Designing a nanobody against a ToxN/AbiQ family toxin

Polar and charged groups are comfortable in water, and a binder that covers them must offer something in return. That is the chemical problem at this site on a ToxN/AbiQ family toxin, from a type III toxin-antitoxin system, where largely polar loops lie among helices. All structures and binding outcomes here are computational estimates, and none has been measured.

Target sequence: MNALRIYRVTDHYIAFLHSRDSRVQFNKQTSRPYVGVVLHVGEFKYFVPMESPKPHHKKIKPGTHILKMDDGRLGLLGFNNMIPVRDDVLITFDIAEEPDADYSALLQKQAYFCNRNKSEIFGKAARTYYDVVNGKNKFLASISCDFKKLEKACKQFDLNR

Starting nanobody: QVQLQESGGGLVQAGGSLRLSCAASGSIARFQVMGWYRQAPGKQRELLASIFSGGYTNYADSVKDRFTISRDNAKNTVYLQINSLKPEDTAVYYCNSLRRGVGKEDEDYWGQGTQVTVSS

A model of the two together, with the target as the first chain:
């Protein structure tokens, strides 16, 4: 059983994907964490952006495309913004080396939560992908990345350009 | 409450070098990631380099062979060494710091900028 891990993604790749689909989230100077691999589609591996808990999260309703981790106390996973990521643009980092003790503790709890809830995470990733790609939910599609377009972009991405 | 002060800009001939500094102030300057951006007239602000509290660095492809980001934690200062300067590097250079919020919004701070002008 593959463990879920927290990663970062290079700014170059994120900017490239964003230029193709504005629903790809900004990378915040490479600081935005992603959880993966949550879904395999052919050759593509999907990673979900993760958010720290924020005051406005209390107003976010539960849904298929979102997971409020520990009732939101550990933040959110936004499956509607998941992206295909290649290994050559992934950045690993050691959570224990994070010098902000509060943030390091949050990341550790998030990683633990994700690994205890893999079935739900995999299920939401798969359902979100299916519903968006097959047009099963117009609202969901309107707030989600265009996964097929991003898959094409992923194949076209050139590290050297 | 973080205030960022850039310095080290100026006029330089093509092929020259400058070292930009970004000093953080306030009660405690704790930043998870700091970065340097630039903005030329009529263009969007461009991320050039980032440095994380753990030492990981990231560079835009356009500058990775010429620019070097570093930090001095004792001085709460981040540096950008900019070498082999070209007229195309002429811009206002901005320092930015980001602290990811826990139970609060992210904190995103910007300096006022320092002008770099590269003459041919």
């Amino acid at each position: 059983m593959n463990a879920l891990r927290i990663y970062r993604v290079t700014d170059h790749y994120i900017a490239f994907l964003h230029s193709r689909d504005s629903r790809v989230q900004f990378n915040k100077q490479t600081s935005r964490p992603y959880v993966g691999v949550v879904l395999h589609v052919g050759e593509f591996k999907y990673f979900v952006p993760m958010e720290s808990p924020k005051p406005h999260h209390k107003k976010i309703k539960p849904g298929t495309h979102i997971l409020k981790m520990d009732d939101g106390r550990l933040g959110l996973l936004g499956f509607n913004n998941m992206i295909p990521v290649r290994d050559d643009v992934l950045i690993t980092f050691d959570i224990a080396e994070e010098p902000d003790a509060d943030y390091s503790a949050l990341l550790q709890k998030q990683a633990y939560f994700c690994n205890r809830n893999k079935s739900e995470i995999f299920g939401k990733a798969a359902r979100t992908y299916y519903d968006v790609v097959n047009g099963k939910n117009k609202f969901l599609a309107s707030i989600s990345c265009d996964f097929k377009k991003l898959e094409k972009a992923c194949k076209q991405f050139d590290l050297n350009r | 409450q973080v205030q960022l002060q850039e310095s080290g800009g100026g006029l330089v001939q093509a092929g020259g070098s400058l070292r930009l500094s970004c000093a953080a102030s306030g009660s405690i300057a704790r930043f998870q990631v700091m970065g340097w951006y630039r903005q030329a007239p009529g263009k969007q602000r461009e991320l050039l380099a980032s440095i994380f509290s753990g030492g990981y660095t990231n560079y835009a492809d356009s500058v990775k062979d010429r620019f070097t980001i570093s930090r001095d934690n004792a001085k709460n200062t981040v540096y950008l060494q900019i070498n082999s300067l070209k007229p195309e590097d002429t811009a206002v250079y901005y320092c930015n710091s980001l602290r990811r919020g826990v139970g609060k919004e992210d904190e995103d701070y910007w300096g006022q900028g320092t002008q770099v002008t590269v003459s041919s």

Residues are numbered sequentially along each chain, without an antibody numbering scheme. Mutations are always in the binder, whose recognition loops are CDR1, CDR2 and CDR3. Each variant is made from and compared with the baseline, the best design so far. The starting design has no reliable modelled pose.

Problem. How would binding shift with tyrosine in place of Leu98 and alanine in place of Lys104, both in CDR3?

Solution. It is predicted to strengthen greatly, and both mutations enter the baseline. A defined pose emerges, with Tyr98 against target Lys28 and Ala104 grazing target Pro53, Lys54 and Pro55. An aromatic ring suits lysine's hydrocarbon stem, and removing a positive charge near Lys54 may ease repulsion, but the credit cannot be divided.

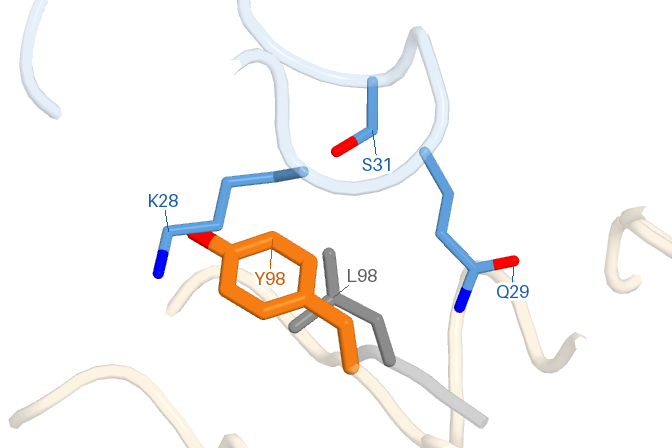
Tyrosine replaces Leu98 near target Lys28, Gln29 and Ser31, with old side chains gray, new ones orange and target residues blue. Each close-up shows one of several predicted models, with close polar atoms joined by dashes; the text goes by what most predictions agree on, which may be fewer bonds.

Problem. Do tryptophan in place of Asn58 in CDR2 and glutamate in place of Ala104 weaken binding?

Solution. Yes, sharply, by prediction. Asn58 hydrogen-bonds to target Thr30 in the baseline, whereas the variant has no dependable pose. Tryptophan may be too bulky there, or glutamate ill suited to the prolines beside Ala104.

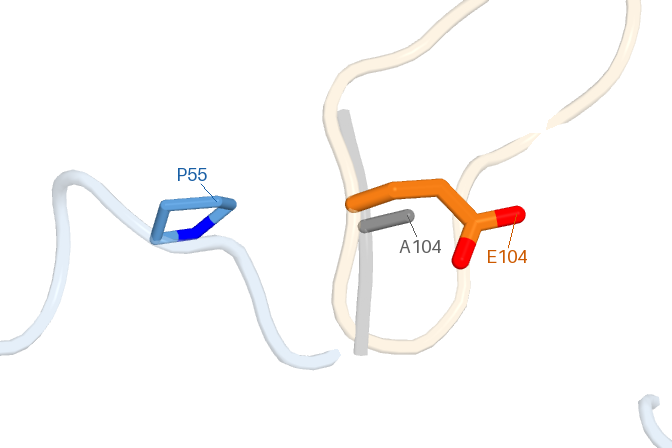
Glutamate replaces Ala104 near target Pro55.

Problem. In CDR3, do arginine in place of Gly101 and leucine in place of Gly103 help or hurt?

Solution. They hurt the predicted binding badly. Position 101 keeps its backbone hydrogen bond to target Lys54 but loses that to target Ser52. Leu103 retains the backbone pairing with target Pro53 and adds packing there. Elsewhere, the binder gains packing on target Ile91 and Pro99, while its Asn96 loses a backbone bond to target Gln29. The lost bonds may matter, but these mixed changes do not clearly explain the fall.

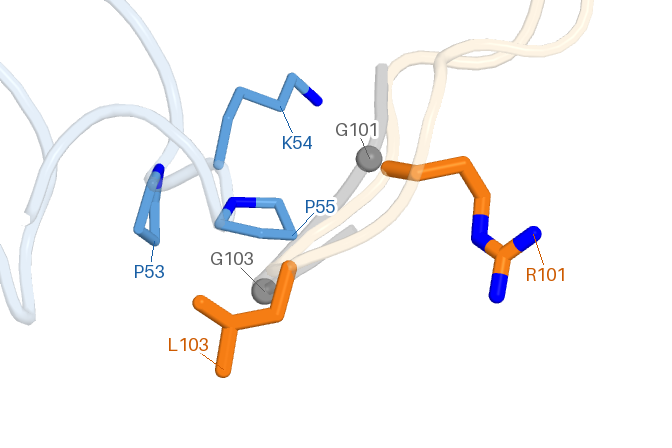
Arginine replaces Gly101 and leucine replaces Gly103 beside target Pro53, Lys54 and Pro55.

Problem. Would histidine in place of Asn96 and tyrosine in place of Arg100, both in CDR3, make a weaker binder?

Solution. Yes, a much weaker one is expected. In the baseline, Asn96 hydrogen-bonds to target Gln29, and Arg100 rests on target Pro33, Ser52 and Tyr103, though close to the like charge of target Arg32. The variant cannot be placed reliably, so any relief of repulsion appears to be outweighed.

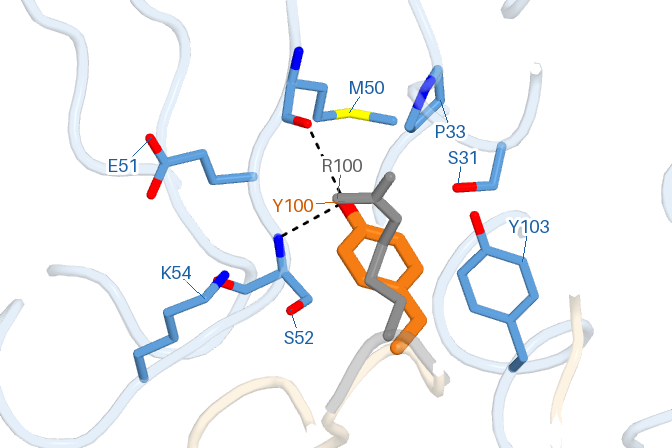
Tyrosine replaces Arg100 among target residues including Pro33, Ser52 and Tyr103.

Problem. True or false: a variant with only tyrosine in place of Asn96 would outperform the baseline.

Solution. False, it is predicted to fall far short, with no trustworthy pose. Asn96 bonds to target Gln29 through both backbone and side chain. A compact amide probably fits this partner where a ring does not, which could also apply to histidine.

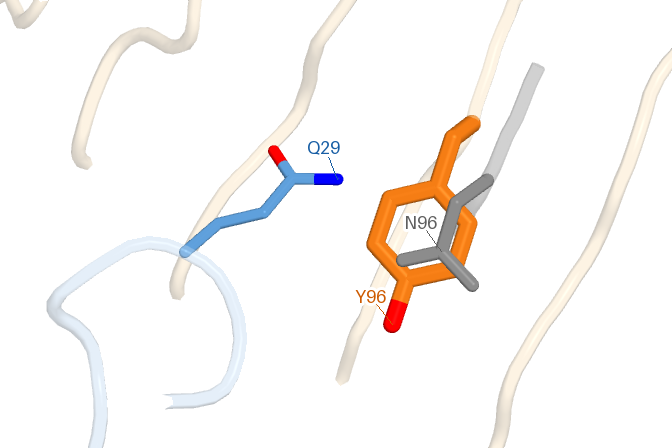
Tyrosine replaces Asn96 beside target Gln29.

Problem. What are valine in place of Ser50 and tryptophan in place of Phe52 in CDR2, with proline in place of Gly101, likely to do to binding?

Solution. They likely diminish it greatly, and the pose becomes uncertain. Valine lacks the hydroxyl that Ser50 offers target Gln29. Tryptophan enlarges a ring already packed against target Arg8 and Ser31. Proline constrains a backbone that bonds to target Ser52 and Lys54. Any of these could be responsible.

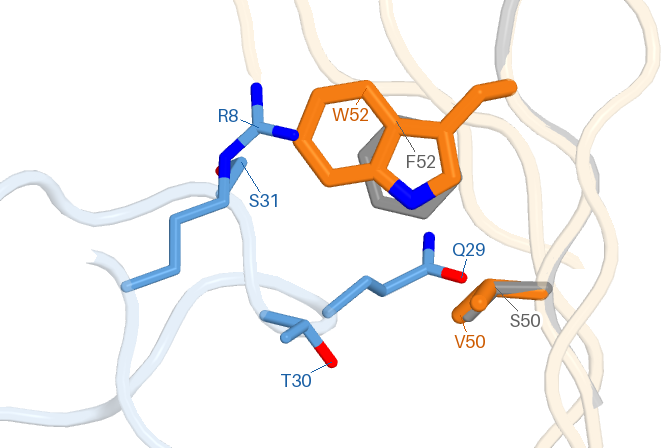
Tryptophan replaces Phe52 and valine replaces Ser50, overlaid on the baseline pose near target Arg8, Gln29, Thr30 and Ser31.

Problem. How would binding shift with histidine in place of Gly35 in CDR1 and arginine in place of Gly103?

Solution. It would likely weaken severely. Both glycines bond through their backbones, Gly35 to target Gln29 and Gly103 to target Pro53, and no convincing pose survives their replacement. Histidine may crowd Gln29, or arginine may be unwelcome near target Lys54.

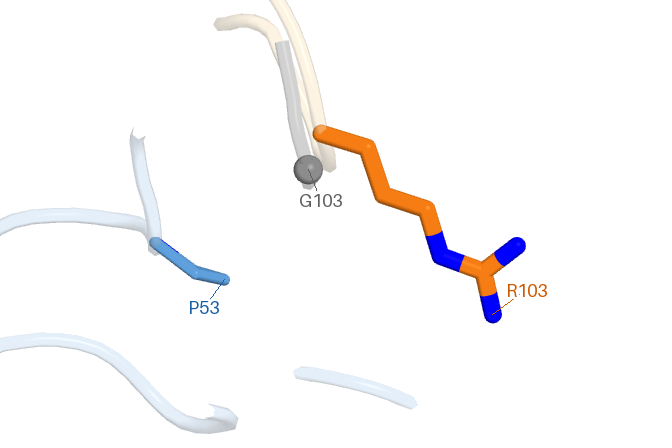
Arginine replaces Gly103 beside target Pro53.

Problem. Do serine in place of Gly54 in CDR2 and isoleucine in place of Val102 in CDR3 weaken binding?

Solution. No, they strengthen the predicted binding, and both are carried forward. Ser54 packs against target Pro99, which glycine only brushes. Ile102 keeps valine's contacts with target Tyr103 and Leu106 and also reaches target Asp102. Each small enlargement plausibly fills spare room.

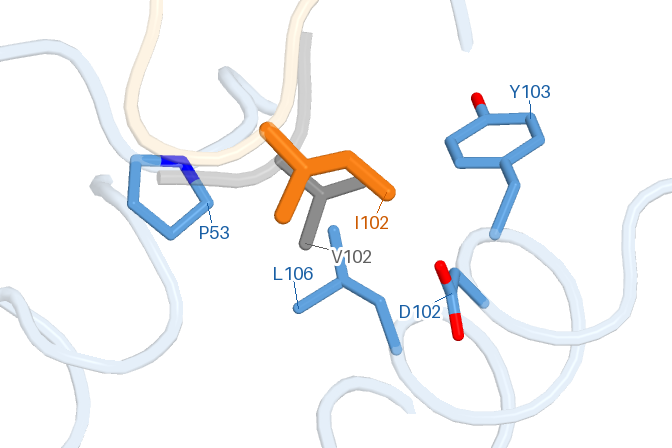
Isoleucine replaces Val102 among target Pro53, Asp102, Tyr103 and Leu106.

Problem. Do phenylalanine in place of Gly35 and alanine in place of Ser97 in CDR3 help or hurt?

Solution. They hurt, with a large predicted loss and no settled pose. Ser97 only skims target Gln29, while the Gly35 backbone bonds to it. Crowding by the new ring is the likelier cause, though neither mutation is tested alone.

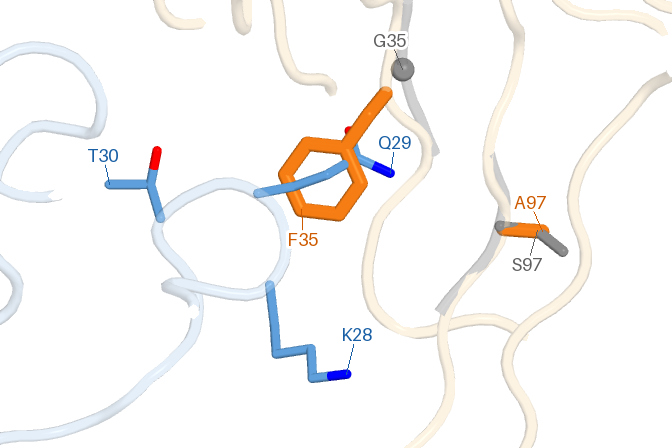
Phenylalanine replaces Gly35 and alanine replaces Ser97, overlaid on the baseline pose near target Lys28, Gln29 and Thr30.

Problem. Would lysine in place of Asn58, arginine in place of Gly101 and aspartate in place of Gly103 make a weaker binder?

Solution. No, a stronger one is predicted, and all three join the baseline. These positions keep their hydrogen bonds to target Thr30, Lys54 and Pro53, respectively. Binder Ile102 gains packing on Pro53, and Ala104 a backbone bond to Lys54. Binder Arg100 moves away from target Arg32 and Ser52, and Phe52 leaves target Ser31. Arg101 also appears in the unfavorable Leu103 variant, so context seems to matter, and aspartate may better suit the neighborhood of Lys54.

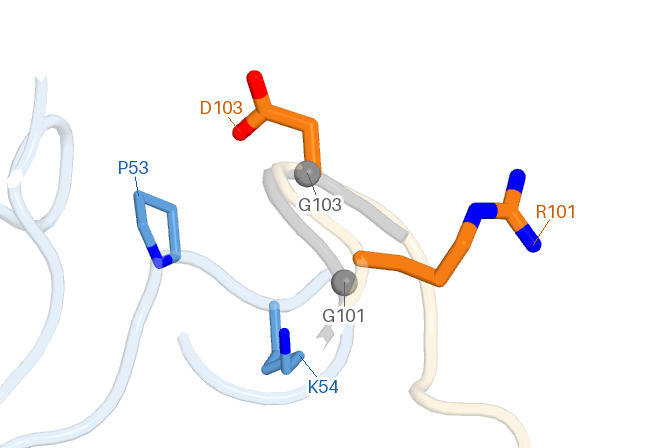
Arginine replaces Gly101 and aspartate replaces Gly103 beside target Pro53 and Lys54.

Problem. True or false: tyrosine in place of Gln32 in CDR1, with asparagine in place of Ser50, would outperform the baseline.

Solution. False, the variant is expected to do far worse. Gln32 scarcely reaches target Asp100, whereas Tyr32 hydrogen-bonds to target Glu98 and packs on it and target Tyr103. Asn50, however, loses serine's hydrogen bond to target Gln29. That bond may be worth more than the new contacts.

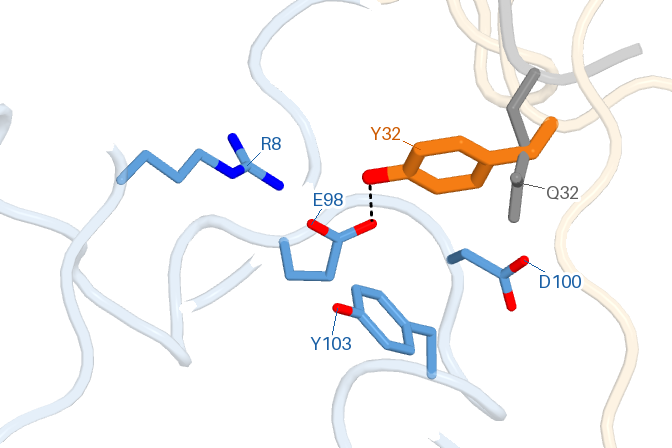
Tyrosine replaces Gln32 near target Arg8, Glu98, Asp100 and Tyr103.

Problem. What is tyrosine in place of Asp108 in CDR3 likely to do to binding?

Solution. It likely diminishes binding steeply, leaving the pose unresolved. Asp108 forms a salt bridge with target Lys28, which a neutral ring cannot reproduce. This single mutation suggests that the charge pairing matters.

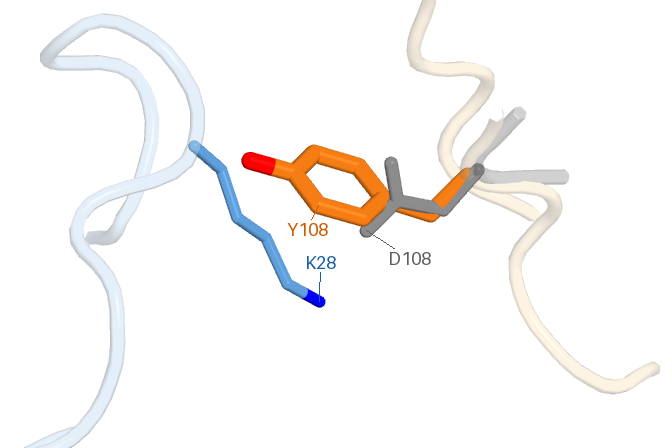
Tyrosine replaces Asp108 near target Lys28.

Problem. How would binding shift with alanine in place of Tyr98?

Solution. It would probably weaken a great deal. Tyr98 lies against target Lys28 and Ser31, and the alanine variant finds no reliable pose. A methyl group presumably cannot cover that surface.

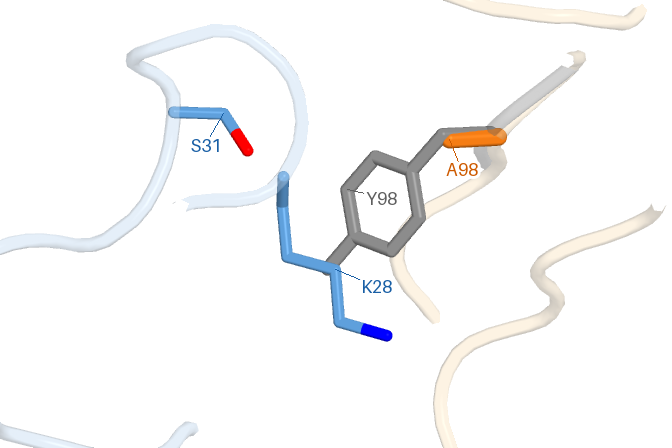
Alanine replaces Tyr98, overlaid on the baseline pose near target Lys28 and Ser31.

Problem. Do glycine in place of Val33 in CDR1, tyrosine in place of Gly35 and asparagine in place of Asp103 weaken binding?

Solution. Yes, heavily in the model, which yields no credible pose. The variant removes the valine that packs on target Gln29, adds bulk where Gly35 now lightly touches that residue, and neutralizes a position whose backbone pairs with target Pro53. Their effects cannot be separated.

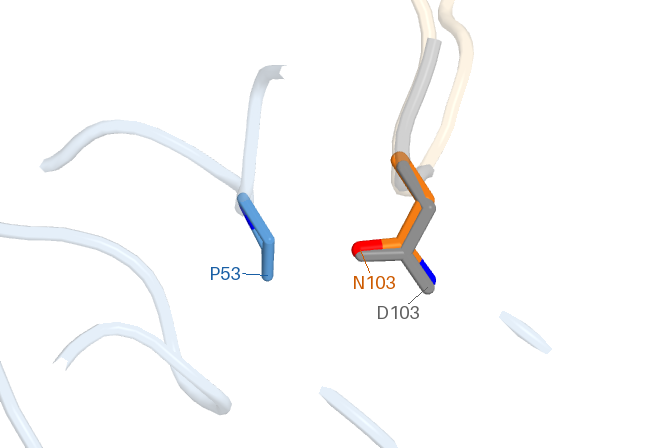
Asparagine replaces Asp103 beside target Pro53.

Problem. Does threonine in place of Tyr98 help or hurt?

Solution. It hurts predicted binding greatly. Threonine still packs on target Lys28 but misses target Ser31, the pose shifts, and binder Asp108 loses its salt bridge to Lys28. Together with the alanine result, this suggests that the large ring helps hold the binder in position.

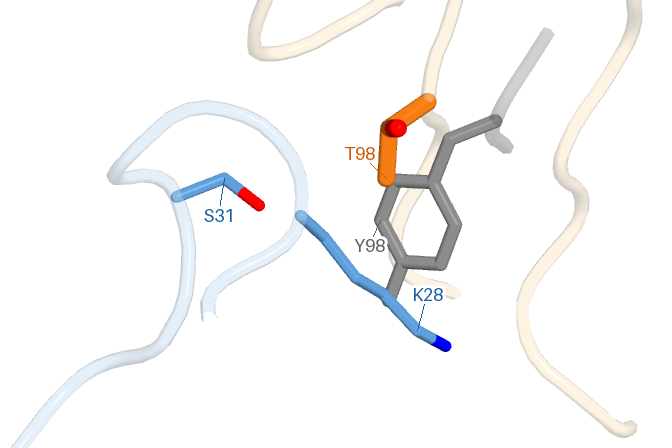
Threonine replaces Tyr98 near target Lys28 and Ser31.

Problem. Would alanine in place of Gly35, with tyrosine in place of Asp108, make a weaker binder?

Solution. Yes, a far weaker one by prediction, without a dependable pose. Tyr108 again removes the acid paired with target Lys28. Since that mutation is damaging alone, little can be learned about alanine beside target Gln29.

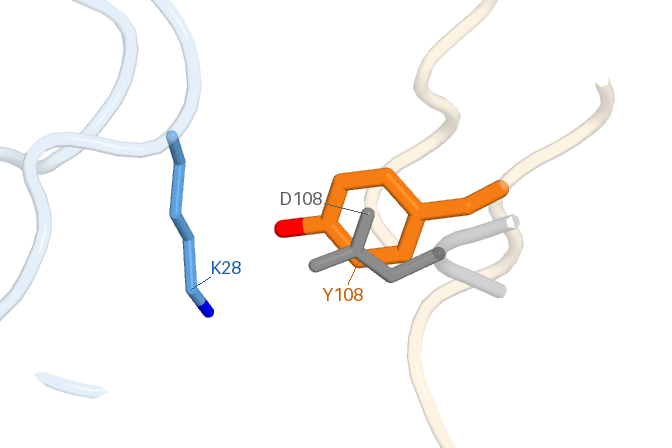
Tyrosine replaces Asp108 beside target Lys28.

Problem. True or false: tyrosine in place of Phe52 would outperform the baseline.

Solution. True, it is predicted to bind better and becomes the baseline. Phenylalanine only grazes target Gln29, but tyrosine hydrogen-bonds to its backbone. Binder Lys58 also gains a salt bridge with target Asp11, while Asn96 gives up its backbone bond to Gln29. The added hydroxyl probably satisfies a polar group that the bare ring cannot.

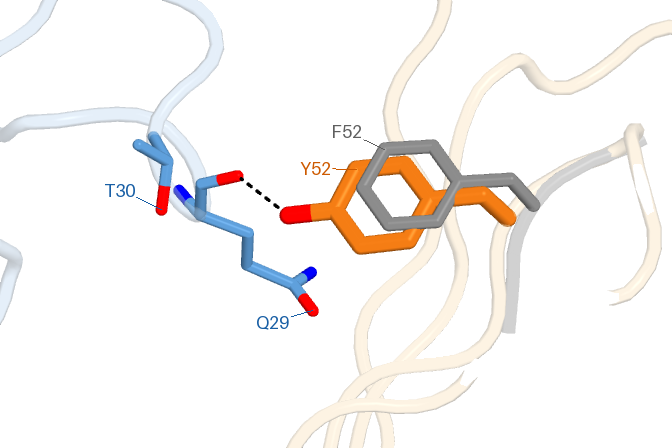
Tyrosine replaces Phe52 beside target Gln29 and Thr30.

Problem. What are glutamate in place of Arg100, phenylalanine in place of Arg101 and alanine in place of Asp108 likely to do to binding?

Solution. They likely diminish it drastically, and no firm pose remains. In the baseline, Arg100 packs on and hydrogen-bonds to target Ser31 and Tyr103, the Arg101 backbone bonds to target Lys54, and Asp108 pairs with target Lys28. Losing the salt bridge again is a plausible cause, but either arginine mutation could contribute.

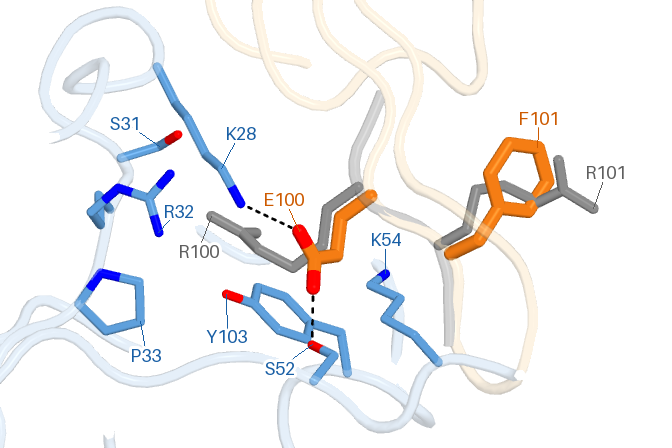
Glutamate replaces Arg100 and phenylalanine replaces Arg101 near target residues including Ser31, Lys54 and Tyr103.

The best design overall carries Tyr52, Ser54, Lys58, Tyr98, Arg101, Ile102, Asp103 and Ala104. It has a confidently modelled interface and is predicted to bind far better than the start.

Final nanobody: QVQLQESGGGLVQAGGSLRLSCAASGSIARFQVMGWYRQAPGKQRELLASIYSSGYTKYADSVKDRFTISRDNAKNTVYLQINSLKPEDTAVYYCNSYRRRIDAEDEDYWGQGTQVTVSS

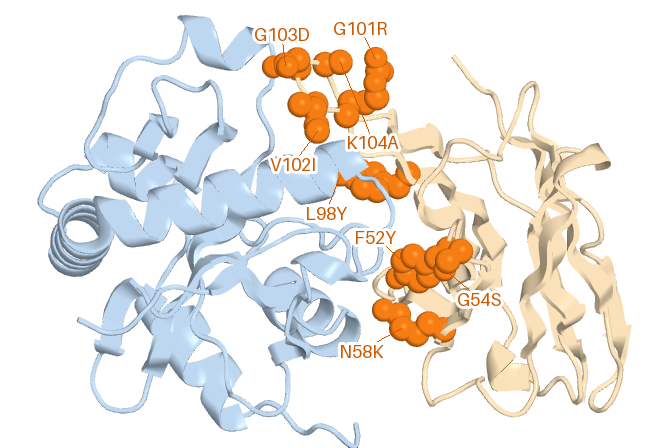
The final complex shows the target in pale blue, the binder in pale orange and side chains that differ from the start as orange spheres.

The predictions favor a binder that closely surrounds target Gln29, with hydrogen bonds from binder Ser50, Tyr52 and Asn96 and packing from Val33 and framework residues Tyr37 and Leu47. Next door, target Lys28 is best served by a large ring at binder position 98 and an acid at 108. Binder Lys58 supplies a positive partner for target Asp11, and Arg100 reaches target Ser31 and Tyr103. Further along CDR3, the favored arrangement has backbone bonds to target Pro53 and Lys54, hydrophobic Ile102 against target Leu106, and Asp106 paired with Lys54.

The predictions argue most directly against shrinking binder Tyr98 or putting tyrosine at 96 or 108. Replacing Ser50, Arg100 or Gly35 also looks risky, although those positions change only alongside others. Extra packing appears to be a poor trade whenever it costs the polar contacts around target Lys28 and Gln29.